# Side-chain chemistry of a minibinder against a Bacillaceae DUF3006 protein

The site on this DUF3006 domain-containing protein from Bacillaceae posed a mixed chemical problem. Aliphatic side chains lay among lysines along a helix, beside strands and loops rich in carboxylates, so a binder had to cover nonpolar surface without stranding charges away from water. All structures here were models of the target–binder complex, and all outcomes were predictions drawn from them, not measurements.

Target sequence: MNKYTVDRFEGNLVILLKKGDESIQKELSKEYFPDELQEGDIVRKYTKNGNFRYEVLAEETKNRKTTADNLLEKIKRKNNTEEGD

Starting binder, 71 residues: MRLSRKRRTLLLRKRFKKLLKALFPDDGDEADGIDPSDFSSAIVERILRAIADSNNQDIQQAFAELEEEDQ

Structure prediction before any mutation:
Amino acid sequence: MNKYTVDRFEGNLVILLKKGDESIQKELSKEYFPDELQEGDIVRKYTKNGNFRYEVLAEETKNRKTTADNLLEKIKRKNNTEEGD
Amino acid sequence: MRLSRKRRTLLLRKRFKKLLKALFPDDGDEADGIDPSDFSSAIVERILRAIADSNNQDIQQAFAELEEEDQ
């Protein structure tokens, strides 16, 4: 499945990381993406009328954001409370 | 430099994976279902910063021991 993570923006370019192999990175113009694209969005390539575009996978994006928030919360708990209550 | 940014992106993920395994060990050989490619560099850096800026002695100790193992 051709899924990517939006790593960052560099001017008009979107930098993508291939899911499962972050050594594979793509640089594509923002024109191939929805207007409200954000860093951390999970996207998939699709073809419409012979042209490729990318769409945001909203549920996967939400799941990854939840995972990141959970990790930060775990670290915050360890940082503030070392042992027991 | 673009090669520098690509290399930095990869190094961030390598550190991320190792630190998560050290801080939250599970029954497996890797963190449970955490795929470093699923997160943007900004998110990875935010998590790594939270770990590195910790005043918690146990977190600081784990970070220092992991750095020694990594070398």

Each mutant was made from and compared with the working design, the best up to that point. Residues belong to the binder unless marked as the target's.

## The binder's loops and first helix

Asparagine in place of Phe39 was disfavored by the calculation. The loop phenylalanine had rested against target Arg64, Thr67 and Ala68, whereas asparagine only grazed the area. A small polar amide probably could not replace the ring's nonpolar surface.

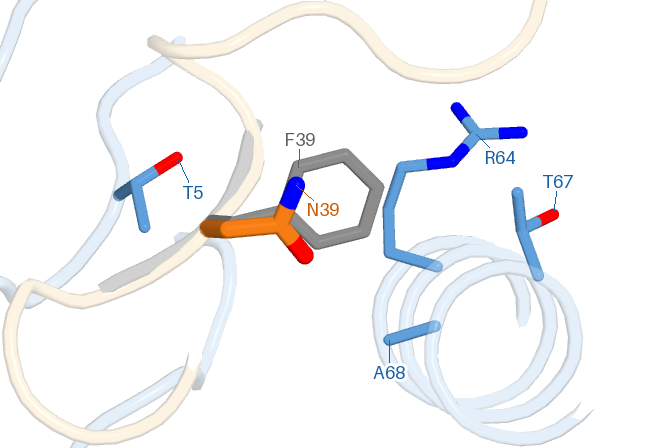
Asparagine (new side chain, orange) in place of Phe39 (old, gray), with target Thr5, Arg64, Thr67 and Ala68 (blue). Dashes in these pictures mark polar contacts in a single prediction; the text follows the consensus of the predictions, so the two can differ.

Histidine in place of Leu10, valine in place of Phe24 and arginine in place of Gln57 gave a predicted loss. Leu10 had lain against target Glu22 and Ser23, and loop residue Phe24 against target Lys74, Ile75 and Lys78, while Gln57 was peripheral. None of the replacements held a contact, so lost packing at either patch could have been responsible.

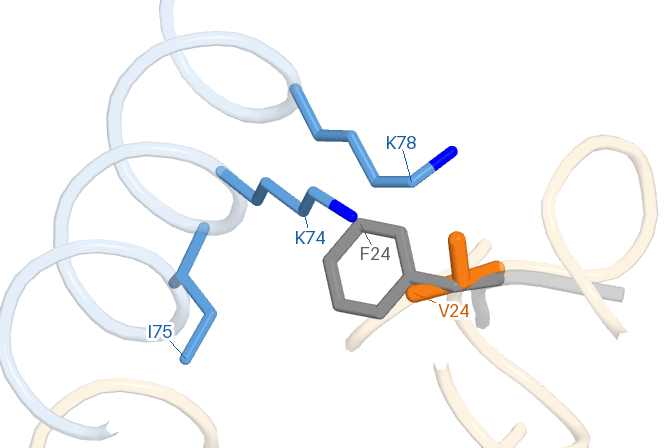
Valine in place of Phe24, with target Lys74, Ile75 and Lys78.

Lysine in place of Arg2, proline in place of Arg5 and isoleucine in place of Phe63 left predicted binding essentially unchanged. Salt bridges from Arg2 to target Glu27 and from Arg5 to target Glu10 disappeared, suggesting that these pairs contributed little. Position 63 stayed out of contact.

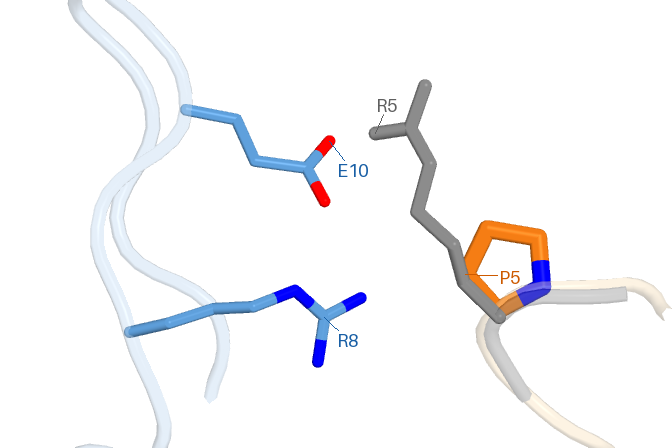
Proline in place of Arg5, with target Arg8 and Glu10.

## Along the target's helical face

Tyrosine in place of Leu23 was predicted to boost binding and entered the working design. Leucine, at the end of the first helix, had only brushed target Lys78. Tyrosine packed against target Ile75 and Lys78 and hydrogen-bonded to target Asn79 and the target Ile75 backbone, while its own backbone bonded to target Lys78. A ring with a polar tip apparently suited this mixed surface. Ala50 also gained contacts there, as Ser54 and Asn56 lost some.

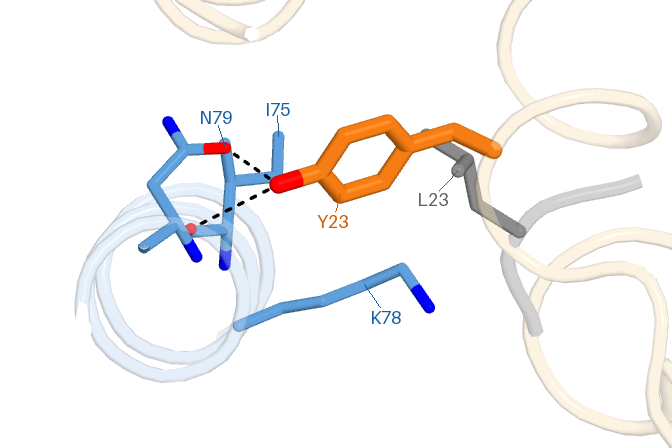
Tyrosine in place of Leu23, with target Ile75, Lys78 and Asn79.

Threonine in place of Glu30 was computed to be roughly neutral and was not adopted. The second helix's salt bridge to target Lys74 became a hydrogen bond, and Asp27 paired with that lysine instead, perhaps compensating.

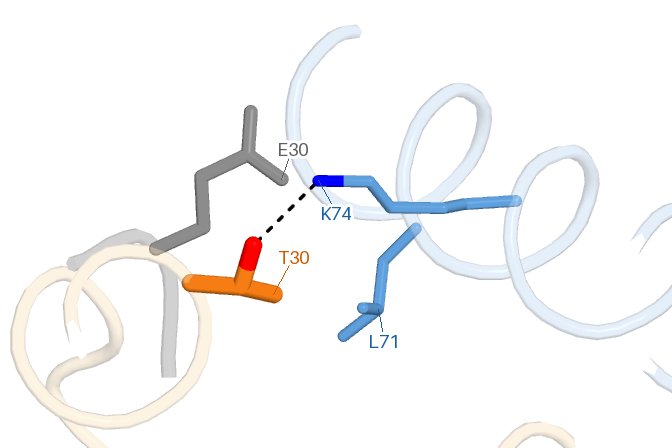
Threonine in place of Glu30, with target Leu71 and Lys74.

## The central loop and its neighboring helices

Leucine in place of Tyr23, tryptophan in place of Asp38 and lysine in place of Ile47 produced a large predicted loss. The complex could not be modeled reliably, leaving the new contacts unknown. Besides reversing the tyrosine gain, the mutations removed the loop carboxylate that paired with target Lys19 and Arg64, and put a charge where isoleucine had met target Leu71 and Leu72.

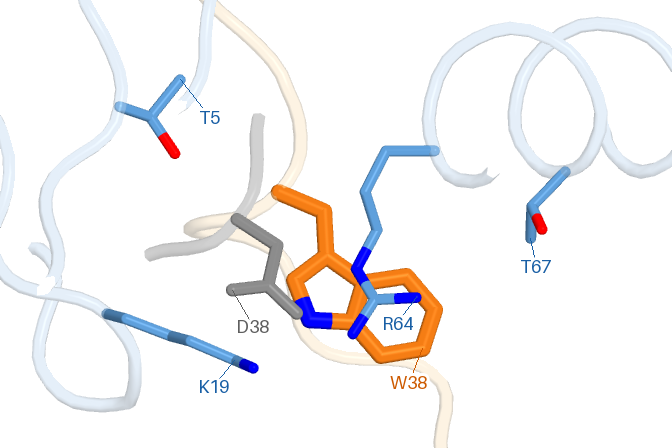
Tryptophan in place of Asp38, with target Lys19, Arg64 and Thr67.

With valine in place of Thr9, lysine in place of Arg13 and leucine in place of Phe39, the mutant was far less likely to bind, by the model. Again no dependable arrangement emerged. Thr9 had hydrogen-bonded to target Arg8, Arg13 had paired with target Asp7, and Phe39 had covered target Thr67 and Ala68. Although conservative in appearance, the mutations removed a hydroxyl, a guanidinium and an aromatic ring together.

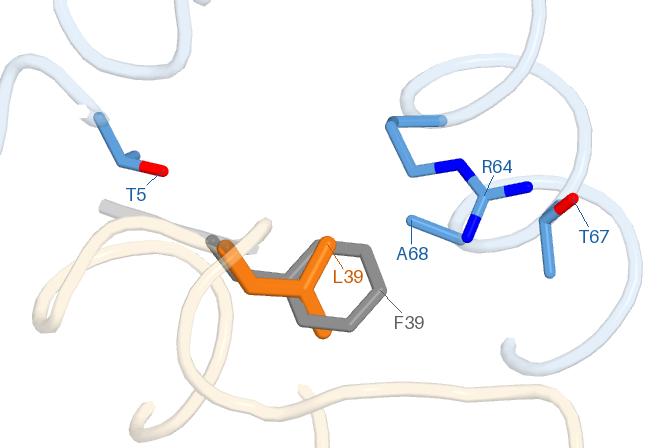
Leucine in place of Phe39, with target Arg64, Thr67 and Ala68.

The calculation favored threonine in place of Glu30, arginine in place of Ala42, phenylalanine in place of Ile47 and leucine in place of Ile51, and all were carried forward. In the third helix, Arg42 reached target Glu39 to form a salt bridge, and Phe47 extended the packing on target Leu71 and Leu72 to target Ala68 and Ile75. Leu51 kept its predecessor's contact with target Ile75, although Tyr23 lost its own. Since Thr30 alone had been neutral, the third-helix mutations were the likelier source of the gain.

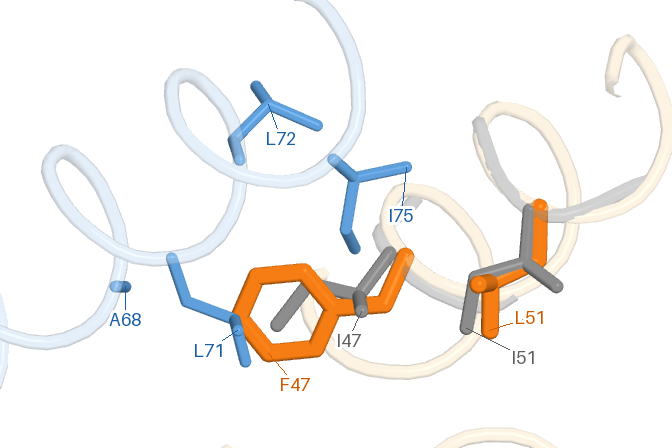
Phenylalanine in place of Ile47 and leucine in place of Ile51, with target Ala68, Leu71, Leu72 and Ile75.

## The target's acidic strands and adjoining surfaces

Glutamine in place of Arg13 was predicted to diminish binding. It still lay against target Glu22 but lost the salt bridge to target Asp7, and neighboring first-helix residues shed some packing. A positive charge appeared useful beside these carboxylates.

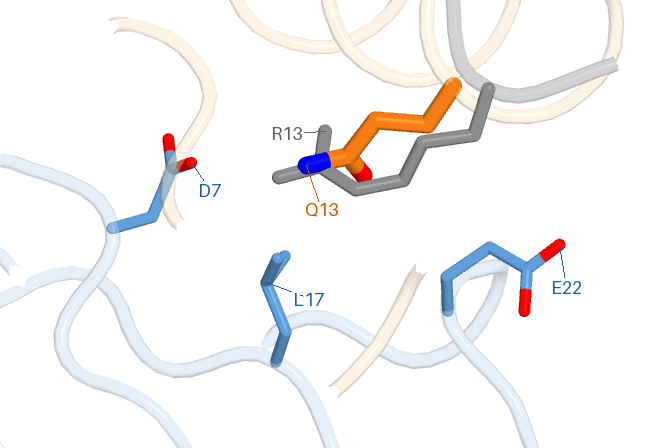
Glutamine in place of Arg13, with target Asp7, Leu17 and Glu22.

Glutamate in place of Arg2, methionine in place of Phe24, arginine in place of Ser37 and valine in place of Phe47 were together computed to be strongly unfavorable. Met24 retained only target Lys74, and Val47 no longer reached target Ala68 or Ile75. Arg37 lost serine's hydrogen bond to the target Gly20 backbone, and Glu2 made no lasting contact. Thinner packing and a poorer loop fit may both have contributed.

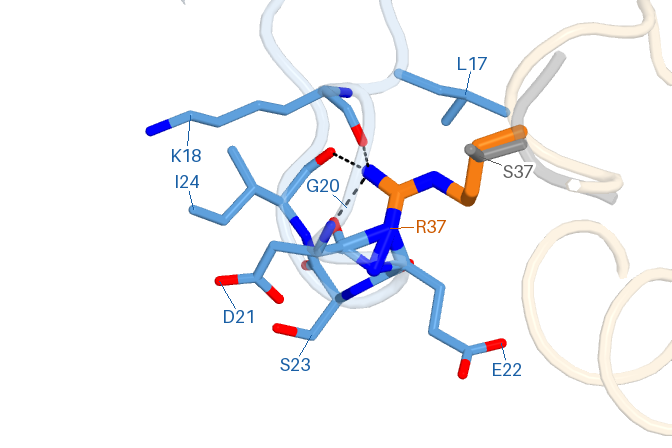
Arginine in place of Ser37, with target Gly20, Asp21 and Glu22.

Valine in place of Phe24, glycine in place of Ser37 and leucine in place of Phe47 brought a large predicted loss. Val24 fell out of contact, Leu47 reached only target Leu71 and Leu72, and Gly37 made only backbone hydrogen bonds. Asp27 and Thr30 also released target Lys74. The pattern again suggested a need for the rings' broad coverage, without isolating either.

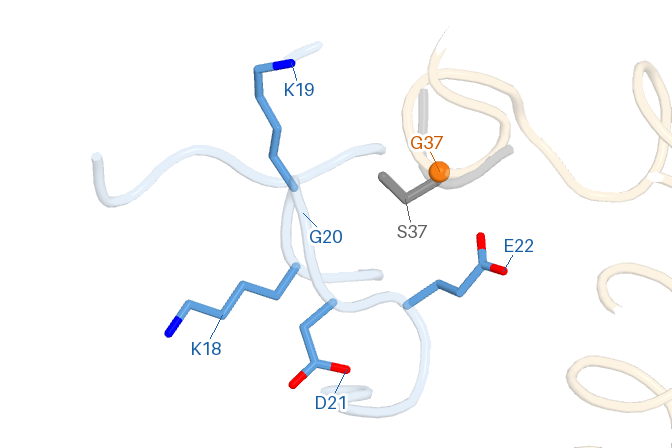
Glycine in place of Ser37, with target Lys19, Gly20 and Glu22.

Lysine in place of Arg5 made no appreciable difference to the prediction and was set aside. Either cation formed the salt bridge to target Glu10.

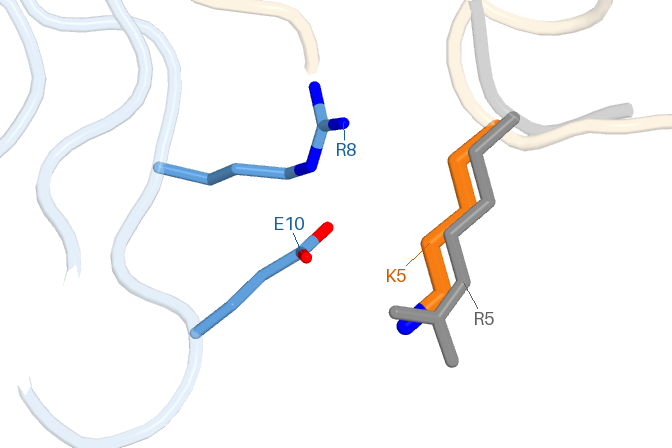
Lysine in place of Arg5, with target Arg8 and Glu10.

Serine in place of Thr30, isoleucine in place of Asp35, methionine in place of Arg42 and glycine in place of Ala50 were heavily disfavored by the calculation. Ser30 lost the hydrogen bond to target Lys74, and Met42 touched target Glu39 without pairing its charge. Gly50 gave up packing on target Ile75 and a backbone bond to target Asn79, and may have loosened its helix. Removing Asp35's like charge near target Glu22 evidently did not compensate.

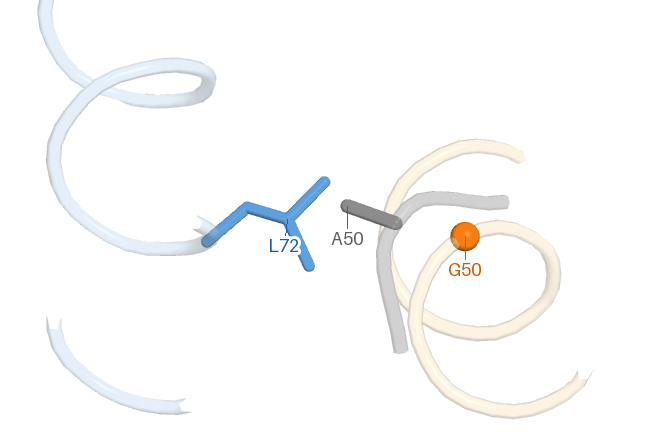
Glycine in place of Ala50, with target Leu72 and the old binder superimposed on the new pose.

Lysine in place of Arg5, isoleucine in place of Leu10 and glutamine in place of Asp53 yielded a predicted gain and joined the working design. Their own contacts did not explain it: Lys5 still paired with target Glu10, Ile10 kept target Ser23 but lost target Glu22, and position 53 still skimmed target Asn79. The benefit may have been indirect, as Lys6 gained a backbone hydrogen bond to target Gln25 and Asp35 a salt bridge to target Lys19.

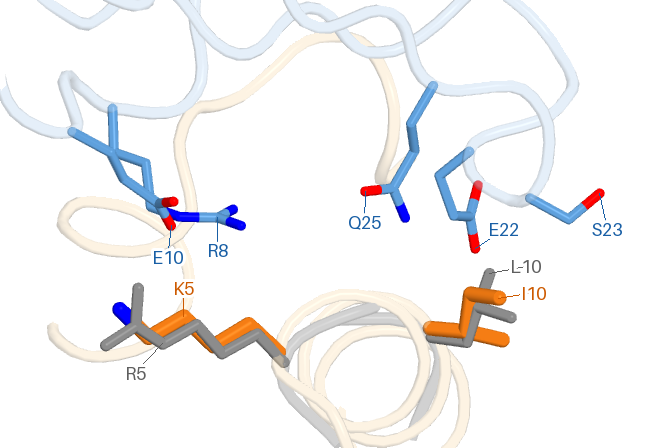
Isoleucine in place of Leu10 and lysine in place of Arg5, with target Glu10, Glu22 and Ser23.

## The nonpolar patch and its rim

Valine in place of Thr30, methionine in place of Phe47, arginine in place of Leu51 and glutamine in place of Asn56 were predicted to diminish binding sharply. Val30 lacked a hydroxyl for target Lys74, Met47 lost target Leu72, and Arg51 scarcely met target Ile75, a nonpolar partner probably ill suited to its charge. Position 56 had been marginal already.

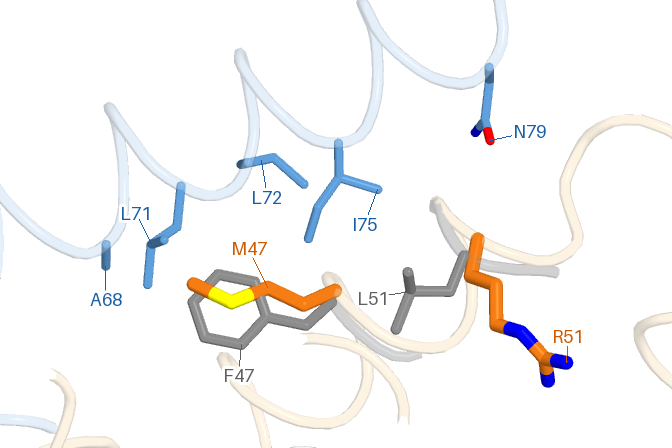
Methionine in place of Phe47 and arginine in place of Leu51, with target Leu71, Leu72 and Ile75.

A mutant with valine in place of Ile34, tyrosine in place of Phe39, asparagine in place of Ser54 and glutamate in place of Asn55 was less likely to bind, by the model. The shorter Val34 largely withdrew from target Leu71. Tyr39 kept target Ala68 but lost target Arg64 and Thr67, perhaps because its hydroxyl fitted poorly. Asn54 gained a hydrogen bond to target Asn79, while Glu55 found no stable partner.

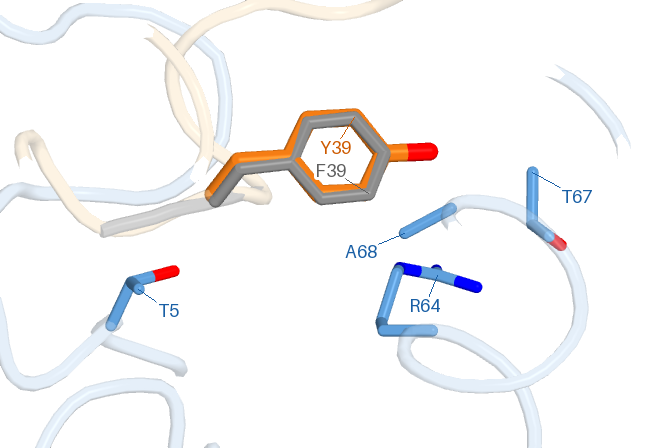
Tyrosine in place of Phe39, with target Arg64, Thr67 and Ala68.

Glutamate in place of Asp27, alanine in place of Gly33 and tyrosine in place of Leu66 were computed to be favorable and were retained. Loop residue Glu27 preserved the salt bridge to target Lys74, and the other positions had no persistent target contact before or after. The contacts therefore left the gain unexplained, although alanine may have steadied the second helix.

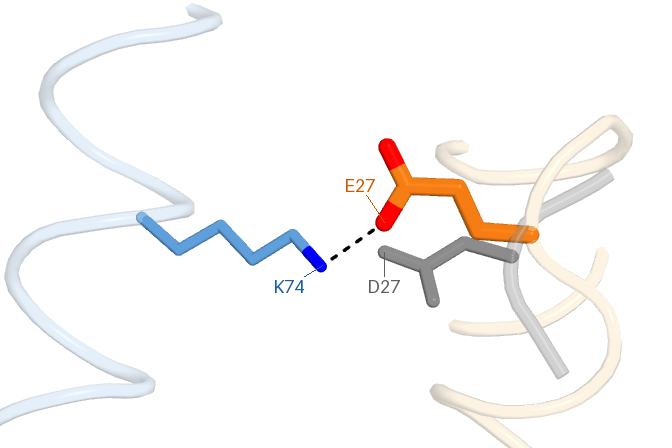
Glutamate in place of Asp27, with target Lys74.

## The interface as a whole

This last mutant was the best overall, with a large predicted gain over the start. It carried Lys5, Ile10, Tyr23, Glu27, Thr30, Ala33, Arg42, Phe47, Leu51, Gln53 and Tyr66, and its interface was modeled with confidence.

Final binder: MRLSKKRRTILLRKRFKKLLKAYFPDEGDTADAIDPSDFSSRIVERFLRALAQSNNQDIQQAFAEYEEEDQ

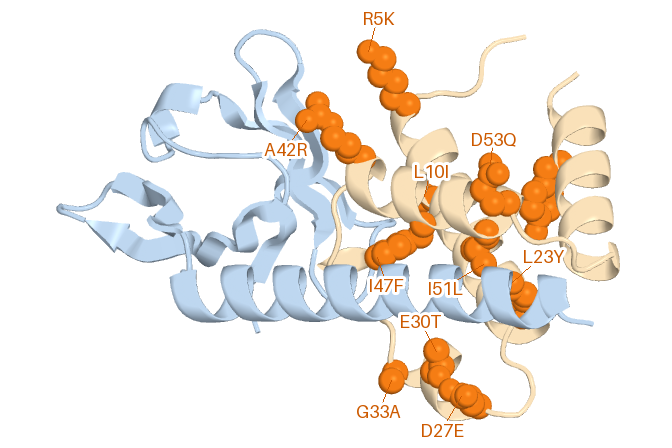
The final complex, with the target pale blue, the binder pale orange and side chains that differ from the start as orange spheres.

The predictions favored broad nonpolar coverage of the target's helical face, with phenylalanines at binder positions 24, 39 and 47, an aliphatic residue at 51, and tyrosine at 23 to combine packing with hydrogen bonding. Around this core they favored complementary charges: Arg13 for target Asp7, Arg42 for target Glu39, Asp38 for target Lys19 and Arg64, and a carboxylate near target Lys74. A small serine at 37 appeared to suit the target's loop.

Single mutations supported Arg13, Tyr23 and Phe39 directly, whereas the other preferences were inferred from combinations, and position 5 was tolerant. The calculation disfavored mutants that gave up the interface rings, added polarity at 39, placed a charge at 47 or 51, removed the charge at 13, or introduced glycine at 37 or 50.